The binder covers a patch of a DUF4154 domain-containing protein from unclassified Acidobacteriota. Target helices offer aromatic and aliphatic side chains there, and a neighboring stretch of strand and loop offers polar side chains and exposed backbone.

Target sequence: MVLAILLGPLPLPAQKSTAPEYLAKANYLANFPGFVEWPPDALPSGQASFLVCVFGDFSFGTSLAESTRGATVDSRRLEIRWVHKAQELTACQIVFVSRSERKRYNLALDAVRSRMVLTVGETPEFLDAGGILSFSEQKGTMQFDVNLQAAKKARLKISSRLLALARRVVNQTEAAKS

Starting design, a 77-residue minibinder: MDDRPAIRLVRSMLELEKAKARFAAEQGATKEELREMRERLREKFSRMKRRAETESLRRAIERAAREFEEEIAKYLQ

Folding the sequences together gives this model.
């Protein structure tokens, strides 16, 4: 009867996700591709899209699609994909891992460890697990932290212009080793 | 070398923070809550300005900070 309608647009939770924090996160995600250099071999041959994937609860509603509408990265259309299985993350260039996945950070990060993927979370534990970037919010002020060593391990170069906008850049563990 | 993407991001941050301040005022935020918001944004812009490596990005951050101050002042009288 209405099954075809239900299969087309899997319901994005549009009405709940316009909370100011997720609007801010959507705007950041839409802008991150301009600050990160993926190596030339990072995208699979034949992949026409630059994929921004959301793993776990999709709290953005329409804001992520709206913030990325018409965007391209190196002539590839930027496409948003809601992903439910870690195995599907291998095609993504950016993966946002929702806080709903706190028990599965290692699963998500292991799935993309060799894939030159910008991993973005929203909890401090995400960086501790080996993620590259994590949003933080204190009393309505959105900020983000970057683990620059994790970015290097993923072979991603993050522009100093983005790092200047971060709350905290973790890069000191190597120096403390001596 | 090209600061335009970073300047666009700073402008986007500014517009979001202005909208958040306006919404908070419309929802009845107290003047003390608005002053706390102002202080947090001052700290955020100051940190970004200190880390900016180019004069053009520093100026864009300074401009954004000033514009936010002007916006929130409307709600503080």

All structures and binding outcomes here are computed, and none is backed by experiment.

At the start, binder helix 1 lays Pro5, Ala6, Leu9, Val10 and Met13 across a surface that includes target Tyr28, Phe35 and Leu165. Helix 2 runs from target Lys139 toward Arg167. Each trial edits the working design, the best so far, and is compared with it.

Trial 1 makes R40S in helix 2. Binder Arg40 lies against target Lys139 and hydrogen-bonds to its backbone and to Thr141. Computed binding goes up, and R40S enters the working design. Ser40 keeps the bond to Thr141 and takes the Gln138 backbone as its other partner. A short side chain probably fits this turn of the target more easily than a long, charged one.

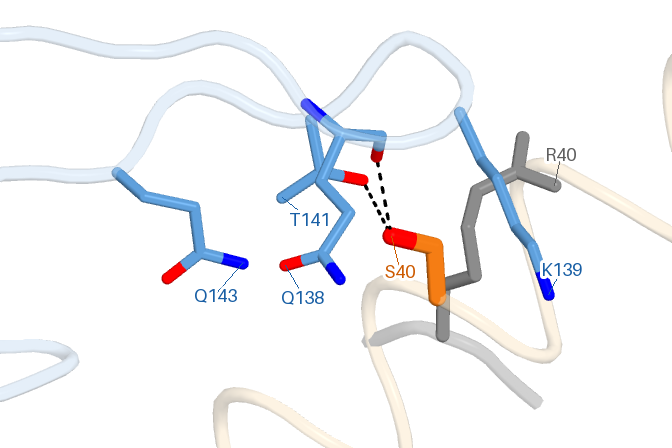
R40S beside target Gln138, Lys139 and Thr141, with the old side chain gray, the new one orange and target residues blue. Dashes in these pictures mark polar contacts in a single prediction; the text goes by what most predictions agree on, which may be fewer bonds.

Trial 2 combines L9M and S40R. Binder Leu9 sits among target Tyr28, Asn31, Phe35 and Leu165, while Ser40 bonds to Gln138 and Thr141. Predicted affinity falls, and neither edit stays. Met9 additionally reaches target Leu162, and Arg40 returns to Lys139 without a bond to Thr141. Undoing the previous gain could account for the drop, so the effect of methionine is unclear.

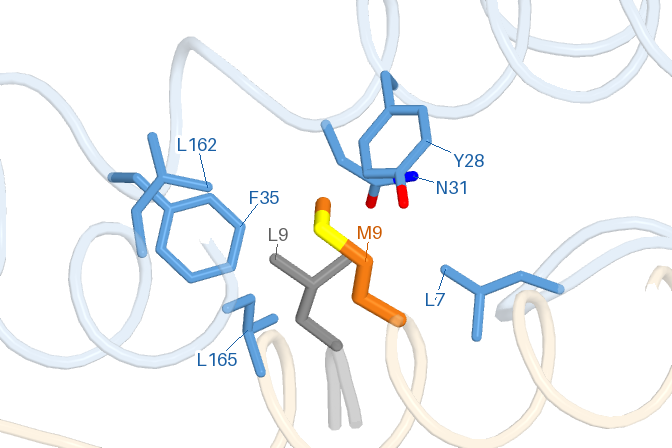
L9M among target Tyr28, Asn31, Phe35, Leu162 and Leu165.

Trial 3 pairs M1D with R51Y. The binder's N-terminal Met1 rests on target Arg161. Arg51, in helix 2, touches target Ala164 and hydrogen-bonds to the backbone of Ala166 and Arg167. The modelled interaction gets much weaker, and the pair is dropped. The variant cannot be placed reliably on the target. An aromatic ring may fit poorly at position 51, but either edit could be responsible.

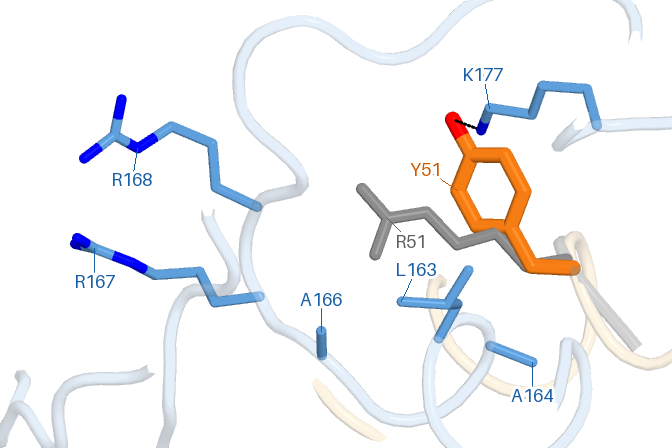
R51Y near target Ala164, Ala166 and Arg167.

Trial 4 makes E17F in helix 1 and K44E in helix 2. Binder Glu17 and Lys44 both touch target Thr141 and hydrogen-bond to the Met142 backbone. Lys44 also bonds to target Tyr28 and leans on Gln143. Computed binding goes down, so the working design stands. Phe17 only grazes Met142, and Glu44 bonds to Gln143, while binder Ser40 loses its bonds to the target and Arg47 its bond to Gln143. Together the edits seem to disrupt the polar network along the strand.

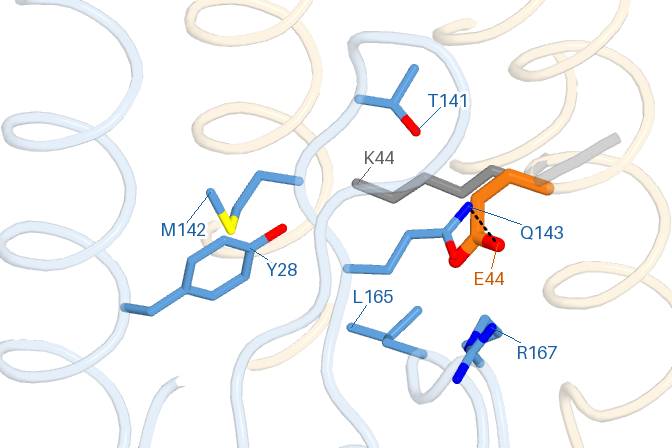
K44E with target Tyr28, Thr141, Met142 and Gln143.

Trial 5 is M48I, where binder helix 2 presses Met48 against target Leu165. Predicted affinity falls, and methionine stays. Ile48 touches both Ala164 and Leu165, and binder Leu16 picks up target Pro20, so the contacts do not explain the loss. Possibly a flexible, unbranched chain fits better here.

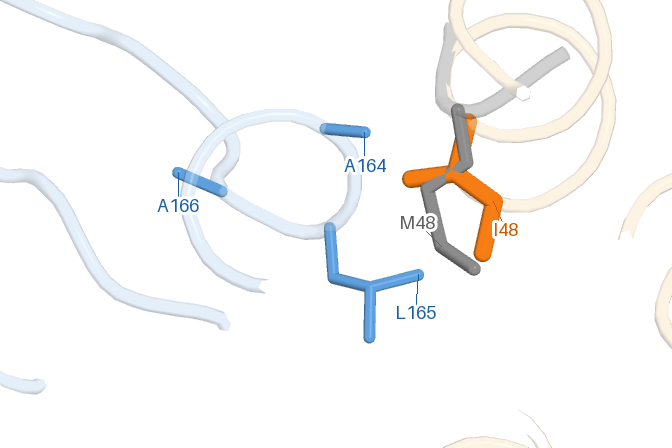
M48I next to target Ala164 and Leu165.

Trial 6 brings together L16V and M48R. Binder Leu16, in helix 1, covers target Leu23, Ala24 and Asn27, and Met48 meets Leu165. Computed binding goes down sharply, and both edits are discarded. Val16 no longer reaches Asn27, while Arg48 stays on Leu165 and bonds to its backbone. Reduced coverage and a charge beside a nonpolar side chain are both plausible costs.

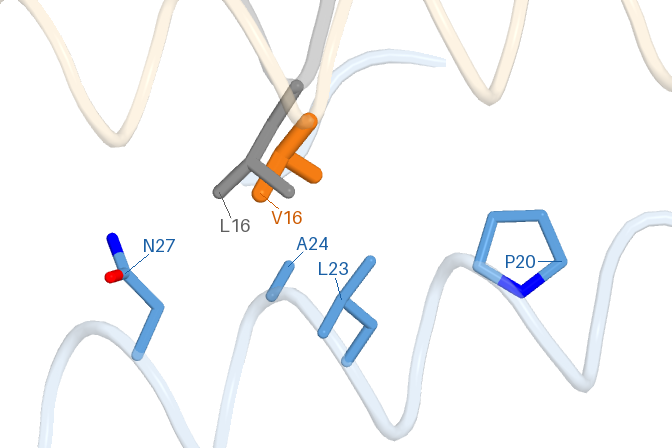
L16V facing target Pro20, Leu23, Ala24 and Asn27.

Trial 7 combines L16Y and R51N. Binder Leu16 lies on target Leu23, Ala24 and Asn27, and Arg51 engages Ala164 and the backbone of Ala166 and Arg167. The modelled interaction gets stronger, and both edits join the working design. Tyr16 spans target Pro20, Glu21, Ala24 and Met142. Asn51 keeps only Ala164, and binder Ala6 loses target Arg161. The ring may help by bridging a target helix and strand, although its share cannot be separated from that of Asn51.

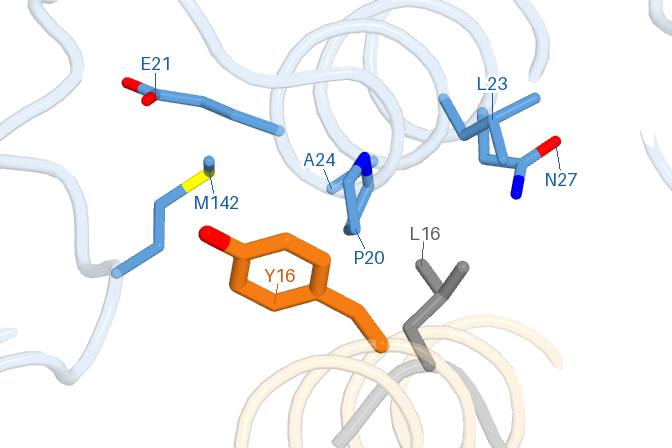
L16Y with target Pro20, Glu21, Ala24 and Met142.

Trial 8 applies M48I to the updated working design, where binder Met48 still rests on target Leu165. Predicted affinity falls again, and the edit is left out. Ile48 retains that contact. The repeat suggests that shape matters, perhaps because isoleucine branches close to the helix backbone and has less reach.

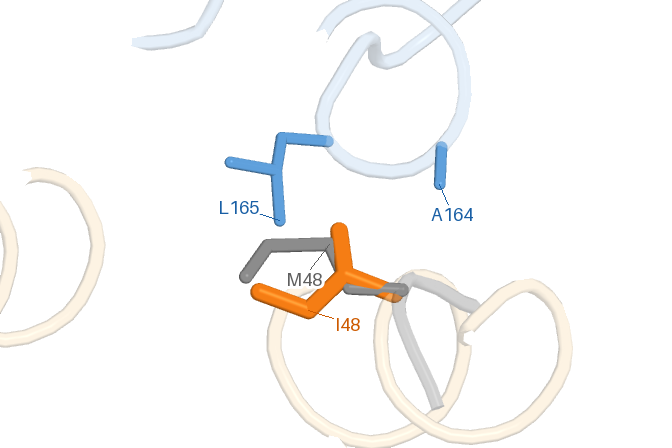
M48I against target Ala164 and Leu165.

Trial 9 makes D2W and E17M. Binder Asp2, in the N-terminal loop, brushes target Arg161, and Glu17 hydrogen-bonds to the Met142 backbone. Computed binding goes down steeply, and neither edit is kept. No dependable model of the complex emerges. Methionine cannot replace glutamate's hydrogen bond, which may contribute, but the bulky tryptophan could also matter.

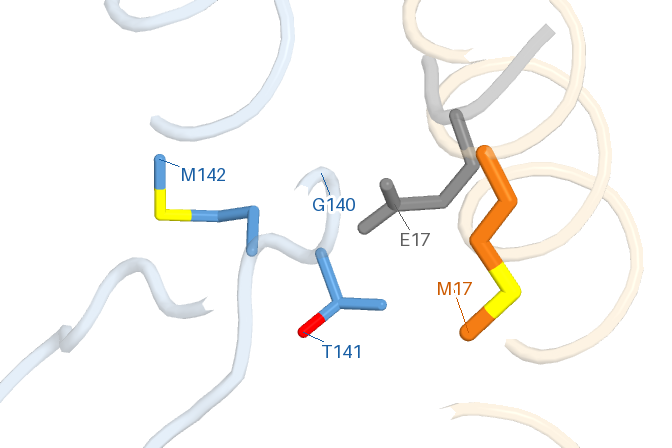
E17M near target Gly140, Thr141 and Met142.

Trial 10 makes E17T alone, changing the same binder glutamate that bonds to target Met142. The modelled interaction gets weaker, so Glu17 remains. Thr17 has no lasting contact with the target. Binder Met13 also loses target Leu165, and binder Lys44 loses Thr141. Threonine is polar but probably too short to reach the strand.

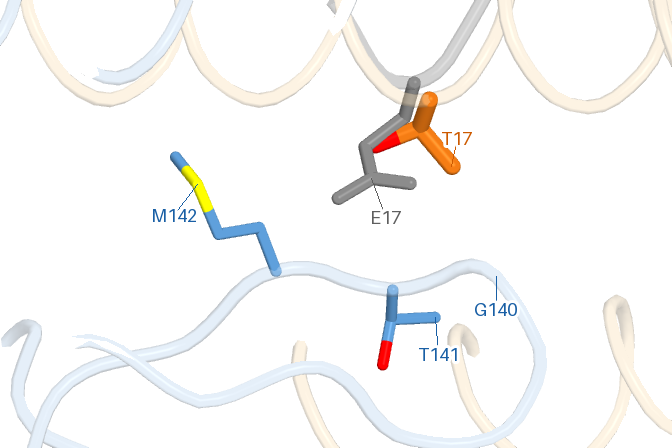
E17T opposite target Gly140, Thr141 and Met142.

Trial 11 pairs L9V with E53L. Binder Leu9 nests among target Tyr28, Asn31, Phe35 and Leu165, and Glu53, in the loop after helix 2, hydrogen-bonds to target Ser160. Predicted affinity falls a long way, and the pair is set aside. Val9 keeps the same neighbors, whereas Leu53 hardly meets Ser160. The cause could be the missing hydrogen bond, looser packing by the smaller valine, or both.

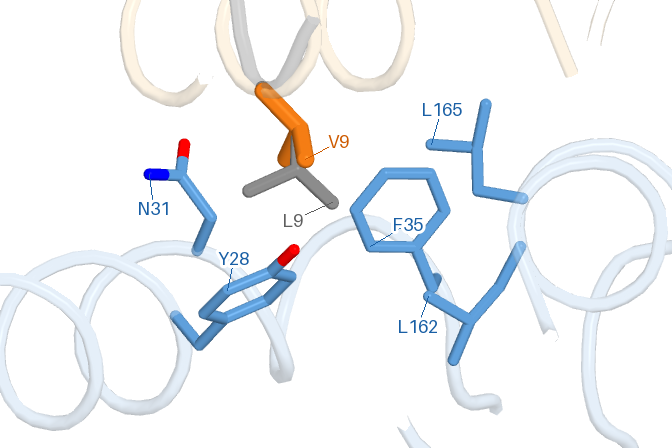
L9V amid target Tyr28, Asn31, Phe35 and Leu165.

Trial 12 makes R47K and A52G. Binder Arg47, in helix 2, hydrogen-bonds to target Gln143 and lies along Arg167, while Ala52 in the following loop skims target Ala164. The modelled interaction gets far weaker, leaving the working design unchanged. Lys47 bonds to the Arg167 backbone but gives up Gln143, Gly52 makes no stable contact, and binder Lys44 loses target Thr141. Lysine lacks arginine's broad hydrogen-bonding group and glycine may loosen the loop, so either could contribute.

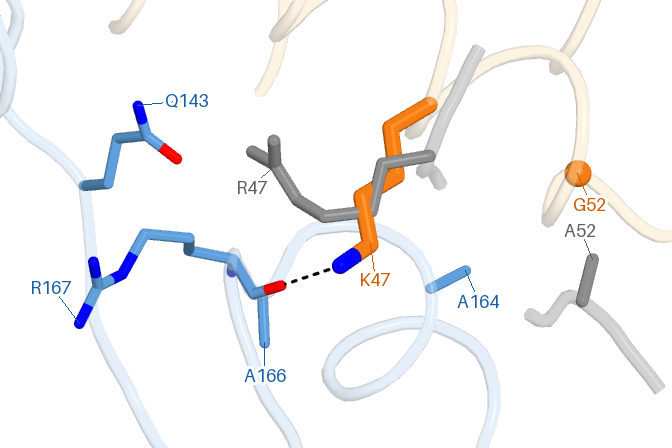
R47K and A52G with target Gln143, Ala164, Ala166 and Arg167.

Trial 13 is N51F, at the binder asparagine that touches target Ala164. Computed binding goes down by a large margin, and Asn51 stays. Phe51 also touches Ala164, so the contacts offer no explanation. A rigid aromatic ring may suit this end of the helix poorly, which would also fit the trial containing Tyr51.

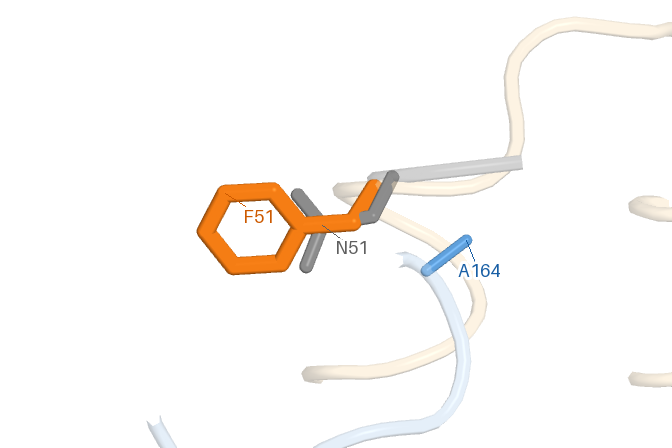
N51F beside target Ala164.

Trial 14 makes S40V, where binder Ser40 hydrogen-bonds to target Thr141 and the Gln138 backbone. Predicted affinity holds about level, and the working design keeps serine. Val40 rests against target Lys139 and Thr141 without those bonds. This suggests that serine's advantage over arginine owes more to compactness than to hydrogen bonding.

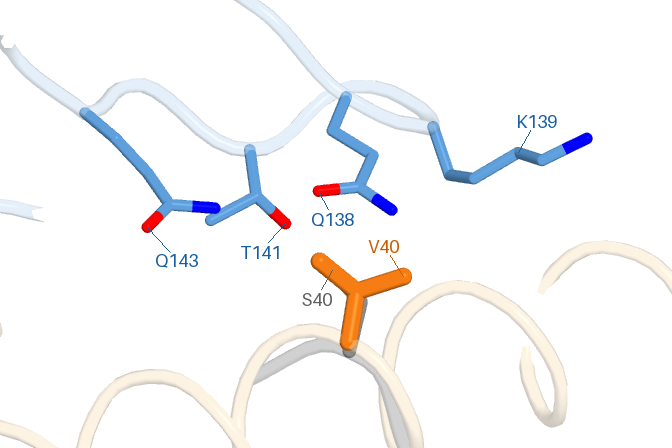
S40V near target Gln138, Lys139 and Thr141.

Trial 15 combines M1E and R8N. Binder Met1 bonds through its backbone to target Arg161, and Arg8 in helix 1 just reaches target Asn31. Computed binding is essentially unchanged, and the edits are not carried forward. Glu1 only brushes Arg161, Asn8 has no regular partner, and binder Arg47 gains a bond to the target's Ala166 backbone. Both edited positions appear peripheral, unless their effects cancel.

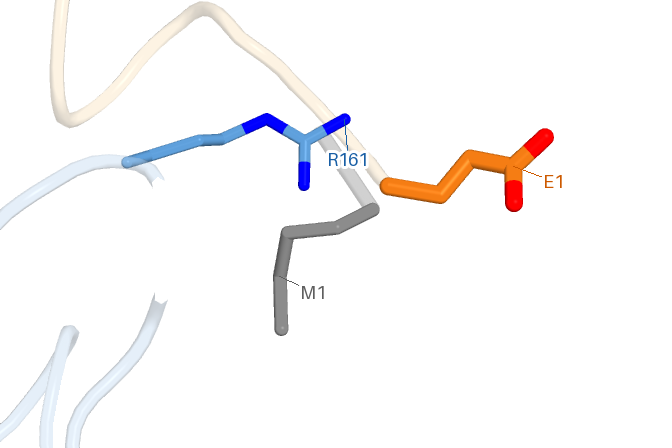
M1E next to target Arg161.

Trial 16 makes L9K and L41A. Binder Leu9 contacts target Tyr28, Asn31, Phe35 and Leu165, and Leu41 in helix 2 leans on target Thr141. Predicted affinity falls sharply, and both leucines remain. The variant has no trustworthy bound arrangement. Burying a lysine in a largely nonpolar patch is a likely penalty, though shortening Leu41 may also remove useful packing.

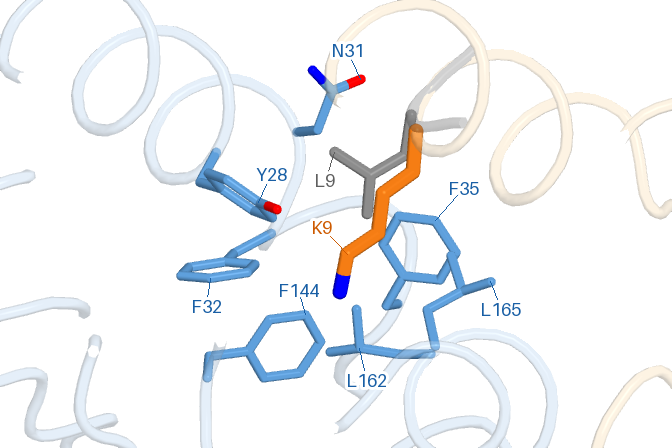
L9K, laid onto the earlier design's pose, among target Tyr28, Asn31, Phe35 and Leu165.

Trial 17 pairs K20Q with K44M. Binder Lys20, in helix 1, forms a salt bridge with target Glu137 and touches Gly140. Binder Lys44 lies on target Thr141 and Gln143 and bonds to the Met142 backbone. The modelled interaction gets stronger, and both edits are kept. Gln20 lightly meets target Pro20 and Gly140, and Met44 rests on Gln143. Binder Ala6 regains target Arg161 and Arg47 bonds to the Ala166 backbone, while Met13 loses Leu165. Stripping water from the lysines may cost more than their polar contacts repay, but neither edit is tested alone.

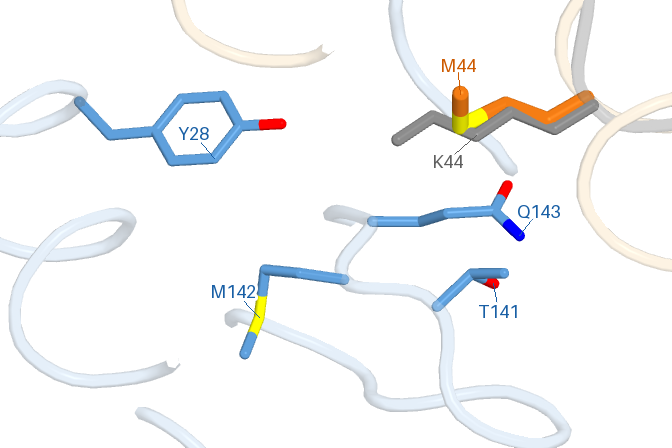
K44M with target Tyr28, Thr141, Met142 and Gln143.

The best design overall carries L16Y, K20Q, R40S, K44M and R51N. Its predicted binding is far stronger than that of the start, and its interface is modelled with confidence.

Final sequence: MDDRPAIRLVRSMLEYEKAQARFAAEQGATKEELREMRESLREMFSRMKRNAETESLRRAIERAAREFEEEIAKYLQ

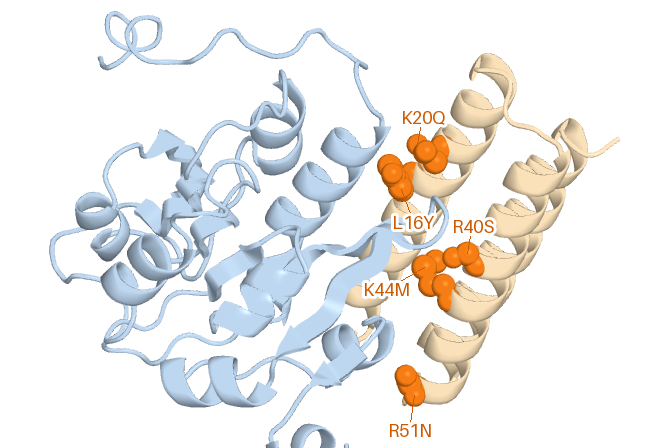
The final complex, with the target pale blue, the binder pale orange and the side chains that differ from the start as orange spheres.

The predictions favor a binder whose first helix lays nonpolar side chains across target Tyr28, Phe35 and Leu165, centered on binder Leu9, with an unbranched Met48 meeting Leu165 from the second helix. Around this patch they favor polar groups with enough reach: binder Glu17 to the target's Met142 backbone and, on evidence from paired edits, Arg47 to Gln143 and Glu53 to Ser160. Binder position 40 does best with a compact residue, serine or valine. Tyr16 with Asn51, and Gln20 with Met44, are favored as pairs, even though each pair gives up polar contacts.

The clearest things to avoid in the binder are arginine at 40, isoleucine at 48, threonine at 17 and phenylalanine at 51, each of which lowers computed binding on its own. Paired edits also argue, less firmly, against replacing Leu9, shrinking position 16, making 17 or 53 nonpolar, and placing glutamate at 44, lysine at 47 or arginine at 48.